# Fitting a minibinder to Peptidase E

Our target is Peptidase E from Haemophilus influenzae, or possibly one domain of it. The site lies mostly along strands and loops near the end of its chain.

Here is the target: MKNMLLLSSSKYKNTGYLEHTIPWLQNFLADYRGKTIAFVPYAGVSRTFDEYEKTVQNALSDLGMNIVSVHRGKQHRDIIEQADVIAIGGGNTFCLLKQLYEHNLIDIIREKVNNGTPYFGWSAGANVAGSSIMTTNDMPITYPPSFQALQLFPHQINPHFISGKMQGHNGESREERLAEFLLVNPTALVYALPEGSALHIQNGMGNRIGRKSYFVLQ

And here is our starting binder, 86 residues long: MRLRRIIAELDDDNLIVIIVEASDDDSDDEDNITVSTARIPTTLFTRSEIERKALDFLRSLGLSPEDFERAKYFVRIFLDLFIPPD

This is the structural model for those sequences.
Amino acid sequence: MKNMLLLSSSKYKNTGYLEHTIPWLQNFLADYRGKTIAFVPYAGVSRTFDEYEKTVQNALSDLGMNIVSVHRGKQHRDIIEQADVIAIGGGNTFCLLKQLYEHNLIDIIREKVNNGTPYFGWSAGANVAGSSIMTTNDMPITYPPSFQALQLFPHQINPHFISGKMQGHNGESREERLAEFLLVNPTALVYALPEGSALHIQNGMGNRIGRKSYFVLQ
Amino acid sequence: MRLRRIIAELDDDNLIVIIVEASDDDSDDEDNITVSTARIPTTLFTRSEIERKALDFLRSLGLSPEDFERAKYFVRIFLDLFIPPD
């Protein structure tokens, strides 16, 4: 049974880190108390993986689960192999995907999730679950060997979606930038995830949680 | 007239499909916009019947073949994600 929870952001309005997601994650992982989450920290840039792991362990302590970052393994894929749940954190999506390729995690994550291991990810971790990272908002501060992502969700995802122009921003709107993407990639669909929203996908069926999220068409 | 936007939503027990068409000519009066809407009950029909009704709506609009195929593709993806199969 394929089961995924795609979260737009780690914060929403004045809530703390991952705080708004806790009720959603408690429901999503209701049968997994005492089980182990493999956490993928590779999107983290400005802090160490040890620090990121601790931050996530603290933020998700109410789940009653063991959280272990993949960097603890001699081979990172061993942590994925043994996990009951896979979590991928936010940060820079290009750094995330580059390391997923470098550590050969793409195939094992696909295999585990397609065989029923629950997956959740926020921000970069939600984007990377789609077909490619080409609809991330992140600056391309590095370059992975491919833009092809995990392809667990067969479409593009734009996390942190903002409708209209950002306050004080004179450049193209998010819609205008996504429209350019769709002109170049006319068979693609982009799922817009505003902050405070999530998409739960179970056996190909979607359920929208929190703020309204939707497909963008040109 | 060309397809400018398609919107699909679930509103309680109804699928709402909205098609926005706009003129692509350069005249000063380029605000010629046509909005067409279908409301399709979802609790009375199977997934297949809902799709057929949505496609019949799209056919009724006289869209170009290219625009019709784009709208059909979007509707099918939306239904597959949000409407349980038969």

At the outset, the binder's second helix lays Tyr73, Phe74, Ile77, Leu81 and Phe82 against a largely hydrophobic target surface that includes Leu189, Tyr191 and Phe215. From its first strand, Ile6 touches target Leu217 and Glu9 pairs with target Lys212. Throughout, residues numbered above 86 are the target's, and the rest are the binder's.

Every structure and binding effect we discuss is computed, not measured. We compare each variant with the parent sequence, meaning the best design up to that point.

## The first strand and the end of the second helix

We begin with Ile7Thr, Asp24Pro and Phe82Met, and the affinity prediction is a decline from the parent sequence. Only Phe82 has steady contacts beforehand, with target Tyr191, Leu199, Gly206 and Arg208. Flexible methionine may fill that space less well than a ring, but we have no reliable bound structure to check.

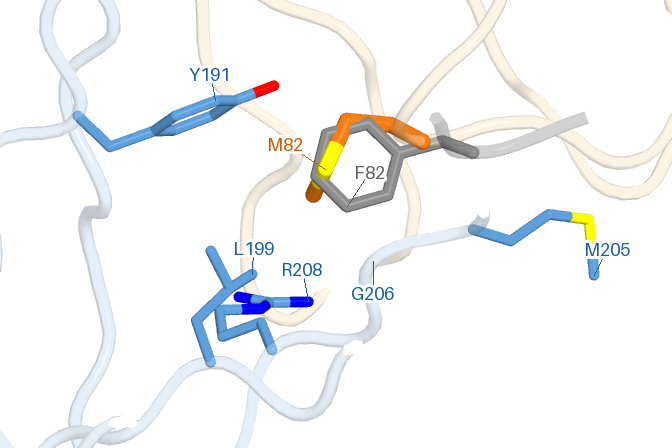
Phe82Met, with the old side chain gray, the new one orange, and target Tyr191, Leu199, Gly206 and Arg208 blue. Throughout, dashed lines are the polar contacts of just the one model drawn; some don't hold up in repeat predictions, and the text doesn't count them.

With Ile6Ala and Ile7Thr, the binder is predicted to associate more readily. Position 6 trades packing against target Leu217 for a backbone hydrogen bond to it, and position 7, previously unengaged, meets Tyr214. Binder Arg5 and Asp12 gain salt bridges to Glu175 and Arg208, respectively. The strand seems to settle alongside the target's own, and we carry both substitutions forward.

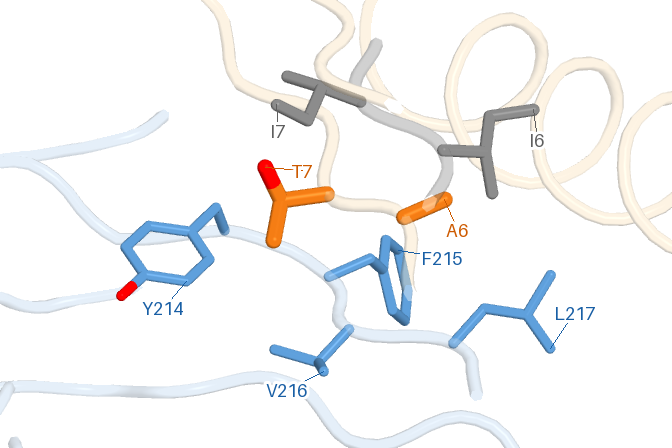
Ile6Ala and Ile7Thr beside target Tyr214 through Leu217.

Predicted affinity for the Leu10Glu and Pro85Leu variant goes down sharply. In the parent sequence, Leu10 only grazes target Arg208, and Pro85 has no lasting partner. The variant cannot be placed with confidence, and those sparse contacts don't explain why.

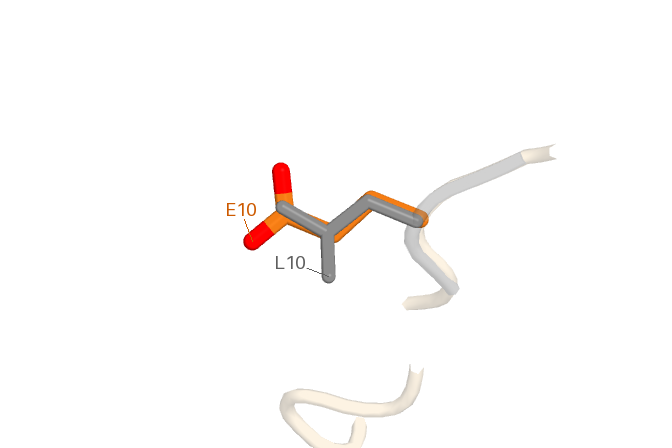
Leu10Glu, with the old binder overlaid on the new pose and no target residue close enough to draw.

## The helix face and the neighboring strand

As for Glu69Ala with Phe74Leu, the binder is expected to bind better. Position 69 stays out of contact. Phe74 touches target Leu189, Phe215, Val216 and Leu217, while leucine keeps just Leu189 and Leu217. Meanwhile, binder Thr7 gains Val216, Glu9 gains Tyr214, and Tyr73 regains Leu189. Perhaps the smaller side chain lets its neighbors settle, though we cannot separate the two substitutions. Both join the parent sequence.

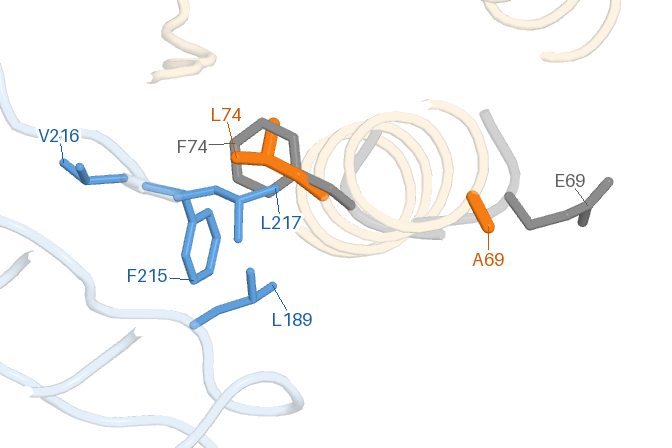
Phe74Leu and Glu69Ala, with target Leu189, Phe215, Val216 and Leu217.

Ser23Thr, Lys53Arg and Tyr73Leu, applied together, yield a looser binder in the prediction. Positions 23 and 53 make no steady contact in either form. Tyr73 rests on target Leu189, whereas the shorter leucine finds no partner here, which may contribute to the loss.

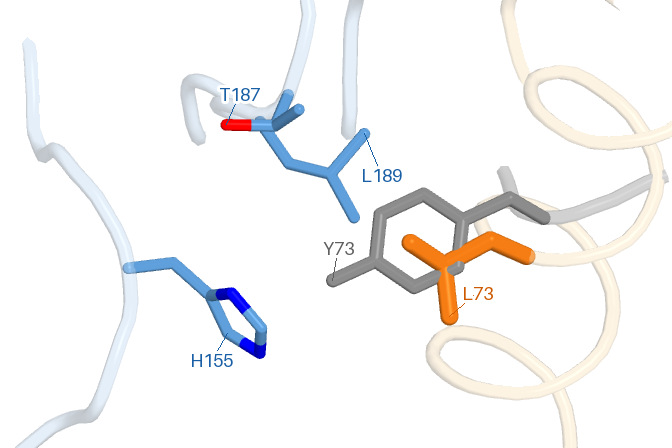
Tyr73Leu near target His155, Thr187 and Leu189.

For Leu81Thr with Phe82Leu, computed affinity shows a steep decline. Leu81 normally nestles against target Phe153, Gly206 and Phe215, while Phe82 covers Tyr191, Leu199, Gly206 and Asn207. No dependable complex emerges. Shrinking both side chains and making one polar plausibly removes too much hydrophobic surface.

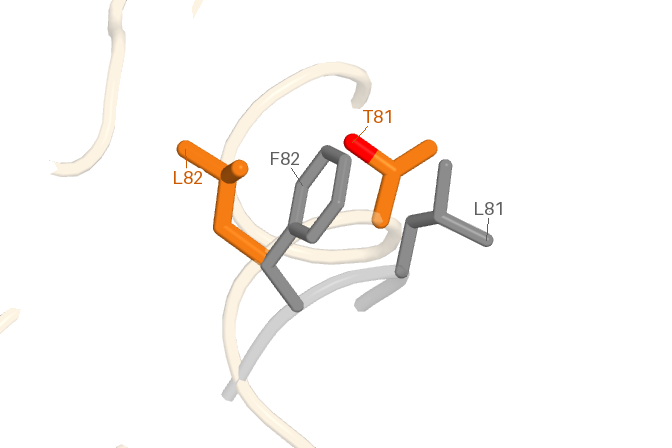
Leu81Thr and Phe82Leu, with the old binder superimposed on the new pose and no target residue within drawing range.

The Glu9Val, Tyr73Leu and Leu79Ile variant is predicted to associate far less readily. Valine keeps target Tyr214 but cannot form the salt bridge to Lys212, which binder Asp11 picks up. Position 73 again loses Leu189, and position 79 remains unengaged. Thr7 also leaves Tyr214 and Val216, so the damage may be spread across strand and helix.

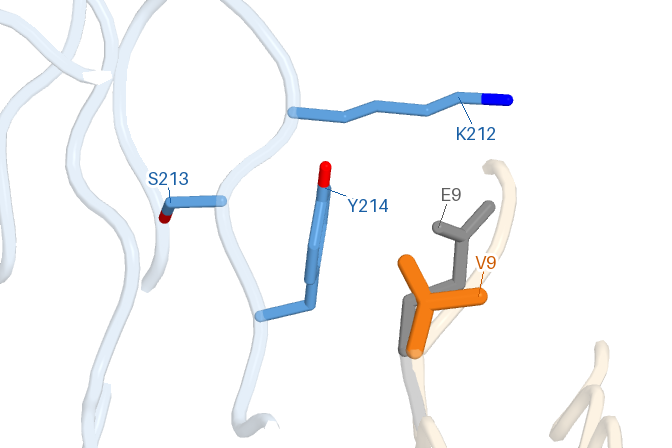
Glu9Val beside target Lys212, Ser213 and Tyr214.

With Ala8Pro, Tyr73Arg and Leu74Phe, predicted affinity drops a long way. Ala8 shares a backbone hydrogen bond with target Phe215, and proline, lacking an amide hydrogen, generally suits strand pairing poorly. That is one possible cause, but both helix substitutions also alter residues that touch Leu189, and the new arrangement is too uncertain to read.

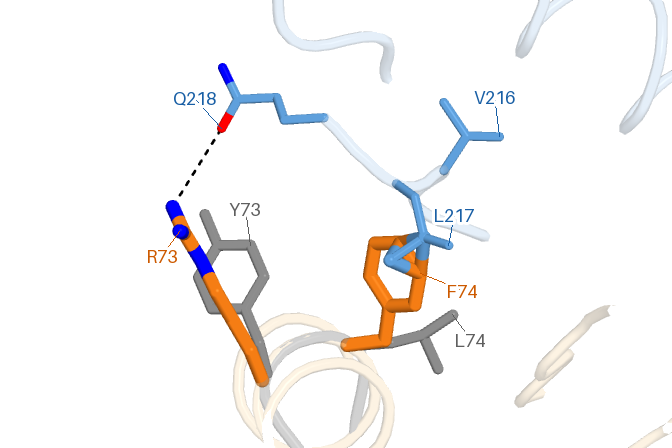
Leu74Phe and Tyr73Arg, with the old binder overlaid on the new pose, near target Val216, Leu217 and Gln218.

Given Lys53Arg, Tyr73Leu and Leu74Val, the binder ends up with much worse predicted binding. Position 53 remains out of contact, and position 73 lets go of target Leu189. Valine still reaches Leu189 and Leu217, but binder Thr7 loses its packing and Arg5 its salt bridge. Shorter helix side chains may shift how the strand sits.

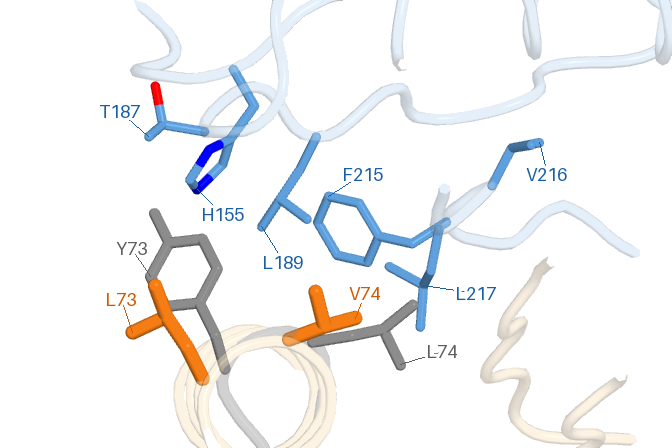
Leu74Val and Tyr73Leu among target His155, Leu189, Phe215 and Leu217.

Arg5Tyr, Glu9Tyr and Leu81Met yield what is modelled as a far looser binder. The tyrosines still touch target Glu175 and Lys212, but neutral rings cannot preserve those salt bridges. Methionine keeps Phe153 and Gly206 while exchanging Phe215 for Tyr191 and Met205. Thr7 loses its packing too, leaving us several plausible causes.

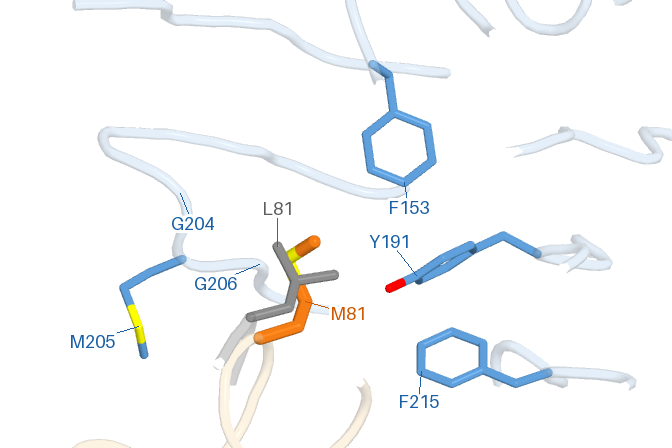
Leu81Met among target Phe153, Tyr191, Met205, Gly206 and Phe215.

For Leu10Asp, Ala71Met and Ile83Phe, the affinity prediction is a large decline. Beforehand, the Leu10 backbone hydrogen-bonds to target Arg208, while Ala71 and Ile83 merely brush Leu217 and Met205, respectively. Afterwards there is no trustworthy placement, so the cause stays open.

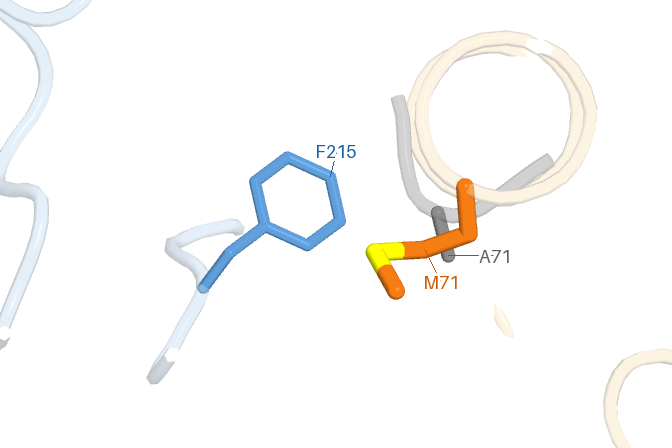
Ala71Met near target Phe215, with the old binder laid over the new pose.

The Ser36Arg, Ala38Ile and Ile77Ser variant is expected to associate more readily. Positions 36 and 38 have no steady target contact before or after. Ile77 touches target His155, Leu189 and Phe215, and serine retains only Phe215. Elsewhere, binder Asp11 pairs with Lys212, Arg70 bonds to the Pro186 backbone, and Phe82 regains Arg208, although Asp12 loses its salt bridge. A smaller residue might let the helix reseat, or the other two might adjust the fold. We keep all three.

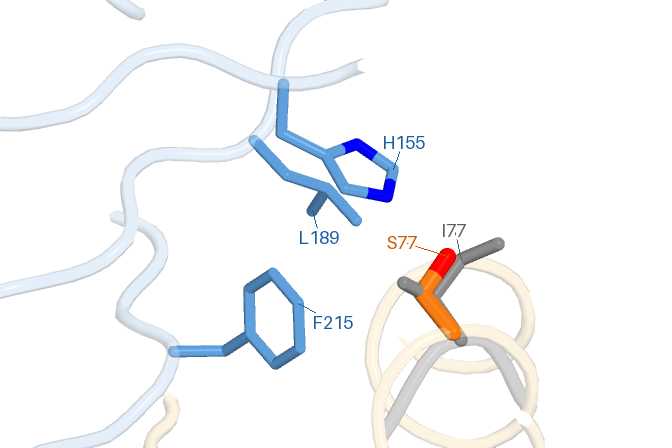
Ile77Ser facing target His155, Leu189 and Phe215.

Predicted affinity for Leu15Arg with Leu74Val falls steeply. In our updated parent sequence, Leu74 spans target Leu189, Phe215, Val216 and Leu217. Valine holds only Leu217, and binder Ala8 loses its backbone bond to Phe215. Valine may be too short, and it favors helices less, though Arg15 could disturb the fold without touching the target.

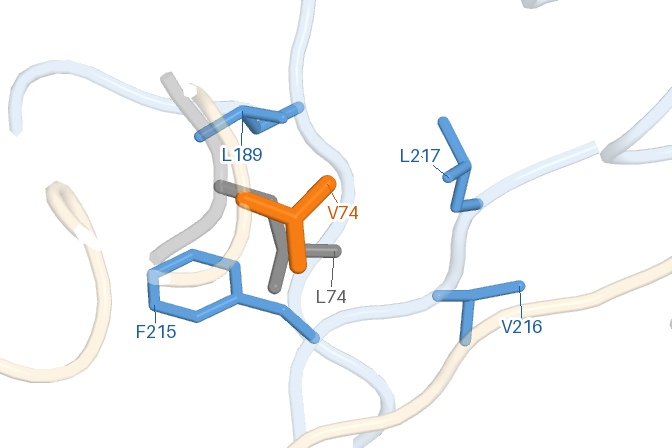
Leu74Val beside target Leu189, Phe215, Val216 and Leu217.

## Around the target's Pro186 and Thr187 loop

As for Leu10Pro, Tyr73Leu and Pro84Lys, the binder is predicted to bind about as well as before. Pro10 preserves the backbone bond to target Arg208 and adds packing there, while Lys84 keeps Met205. This time Leu73 holds Leu189 and reaches Thr187, which may explain why it is tolerated. The parent sequence stays unchanged.

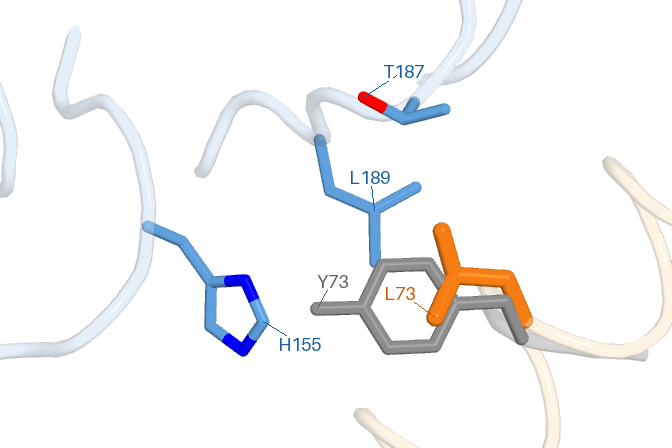
Tyr73Leu with target His155, Thr187 and Leu189.

Thr34Ile and Tyr73Arg yield a binder computed to be roughly equivalent to the parent sequence. Position 34 never engages the target. Arginine gives up Leu189 but lies against Thr187 and hydrogen-bonds to the Pro186 backbone, apparently an even trade. We retain neither substitution.

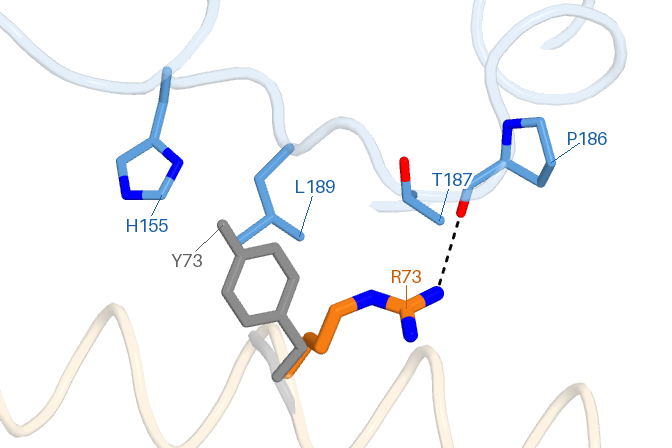
Tyr73Arg near target Pro186, Thr187 and Leu189.

## Along the target's last strand

For Ala8Trp, Arg70Thr and Phe78Ile, predicted affinity shows a major decline. Tryptophan lies against target Tyr214, but the backbone bonds from position 8 to Phe215 and from Ala6 to Leu217 disappear. Thr70 loses arginine's hydrogen bonds to Pro186 and Gln218, while position 78 still touches Phe215. Disrupted strand pairing is a likely contributor.

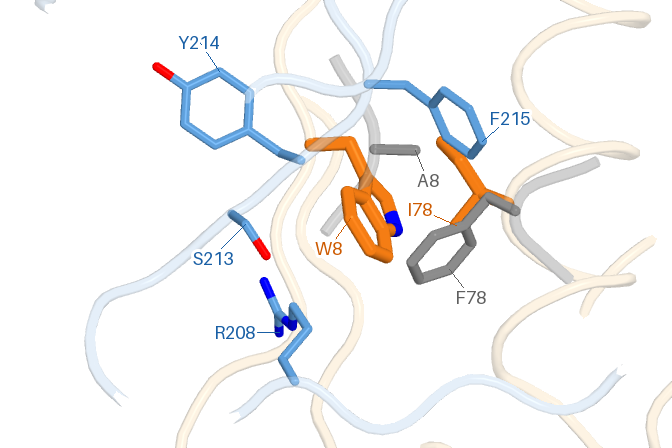
Ala8Trp and Phe78Ile with target Arg208, Ser213, Tyr214 and Phe215.

With Glu9Trp and Ala71Leu, the modelled binder associates less readily. Tryptophan replaces the salt bridge to target Lys212 with packing and loses Tyr214. Leu71 meets Leu217 more fully than alanine does, yet binder Thr7 loses Val216 and Leu10 its bond to Arg208. The added bulk may displace the strand.

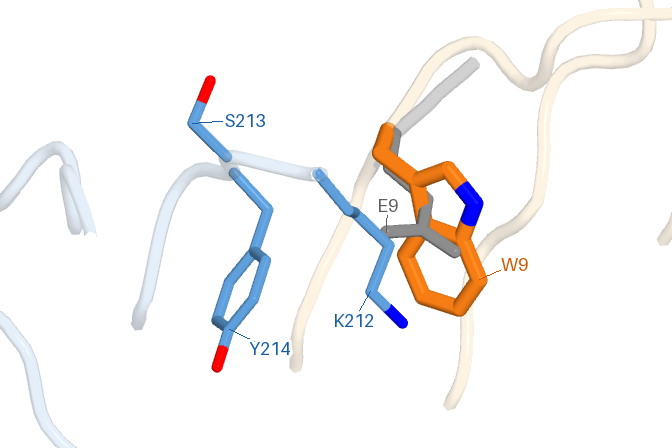
Glu9Trp beside target Lys212, Ser213 and Tyr214.

Predicted affinity for Glu9Phe with Ala71Met stays about the same. Phenylalanine also forfeits the salt bridge, but lies against both target Lys212 and Tyr214, so packing may compensate. Met71, like alanine, only skims Leu217. Neither substitution is carried forward.

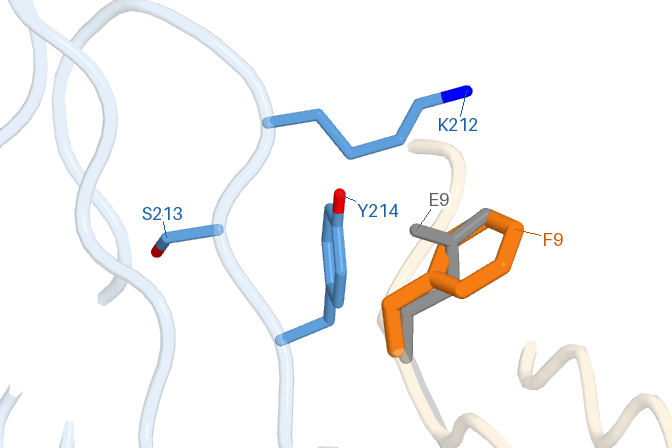
Glu9Phe alongside target Lys212, Ser213 and Tyr214.

## The whole interface

Our best design carries Ile6Ala, Ile7Thr, Ser36Arg, Ala38Ile, Glu69Ala, Phe74Leu and Ile77Ser. It is predicted to bind far better than the starting binder, with moderate confidence in the modelled interface.

Here is its sequence: MRLRRATAELDDDNLIVIIVEASDDDSDDEDNITVRTIRIPTTLFTRSEIERKALDFLRSLGLSPEDFARAKYLVRSFLDLFIPPD

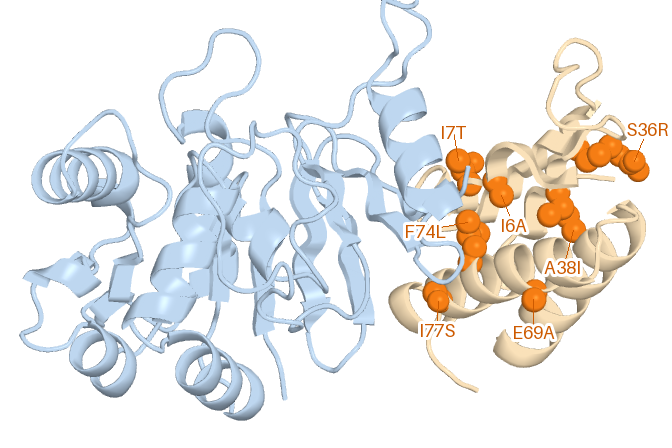
The final complex, with the target pale blue, the binder pale orange, and side chains that differ from the start as orange spheres.

So what does this target want? Because the substitutions come in groups, our answer is an inference. The predictions favor a binder strand paired with the target's last strand: small residues at 6 and 8, bonding through their backbones to Leu217 and Phe215, and threonine at 7 against Tyr214 and Val216. Complementary charges flank that pairing, with Arg5 facing target Glu175, and Glu9 and Asp11 facing Lys212, although phenylalanine can be tolerated at 9.

On the helix, they favor leucine at 74 between target Leu189 and Leu217, and large hydrophobic residues at 81 and 82, with leucine against Phe153 and Phe215 and phenylalanine against Tyr191 and Leu199. Position 77 can be small, and position 73 seems flexible provided it still reaches Leu189 or the adjoining loop. The predictions argue against proline or tryptophan at 8, valine at 74, acidic residues at 10, and shrinking 81 and 82 together.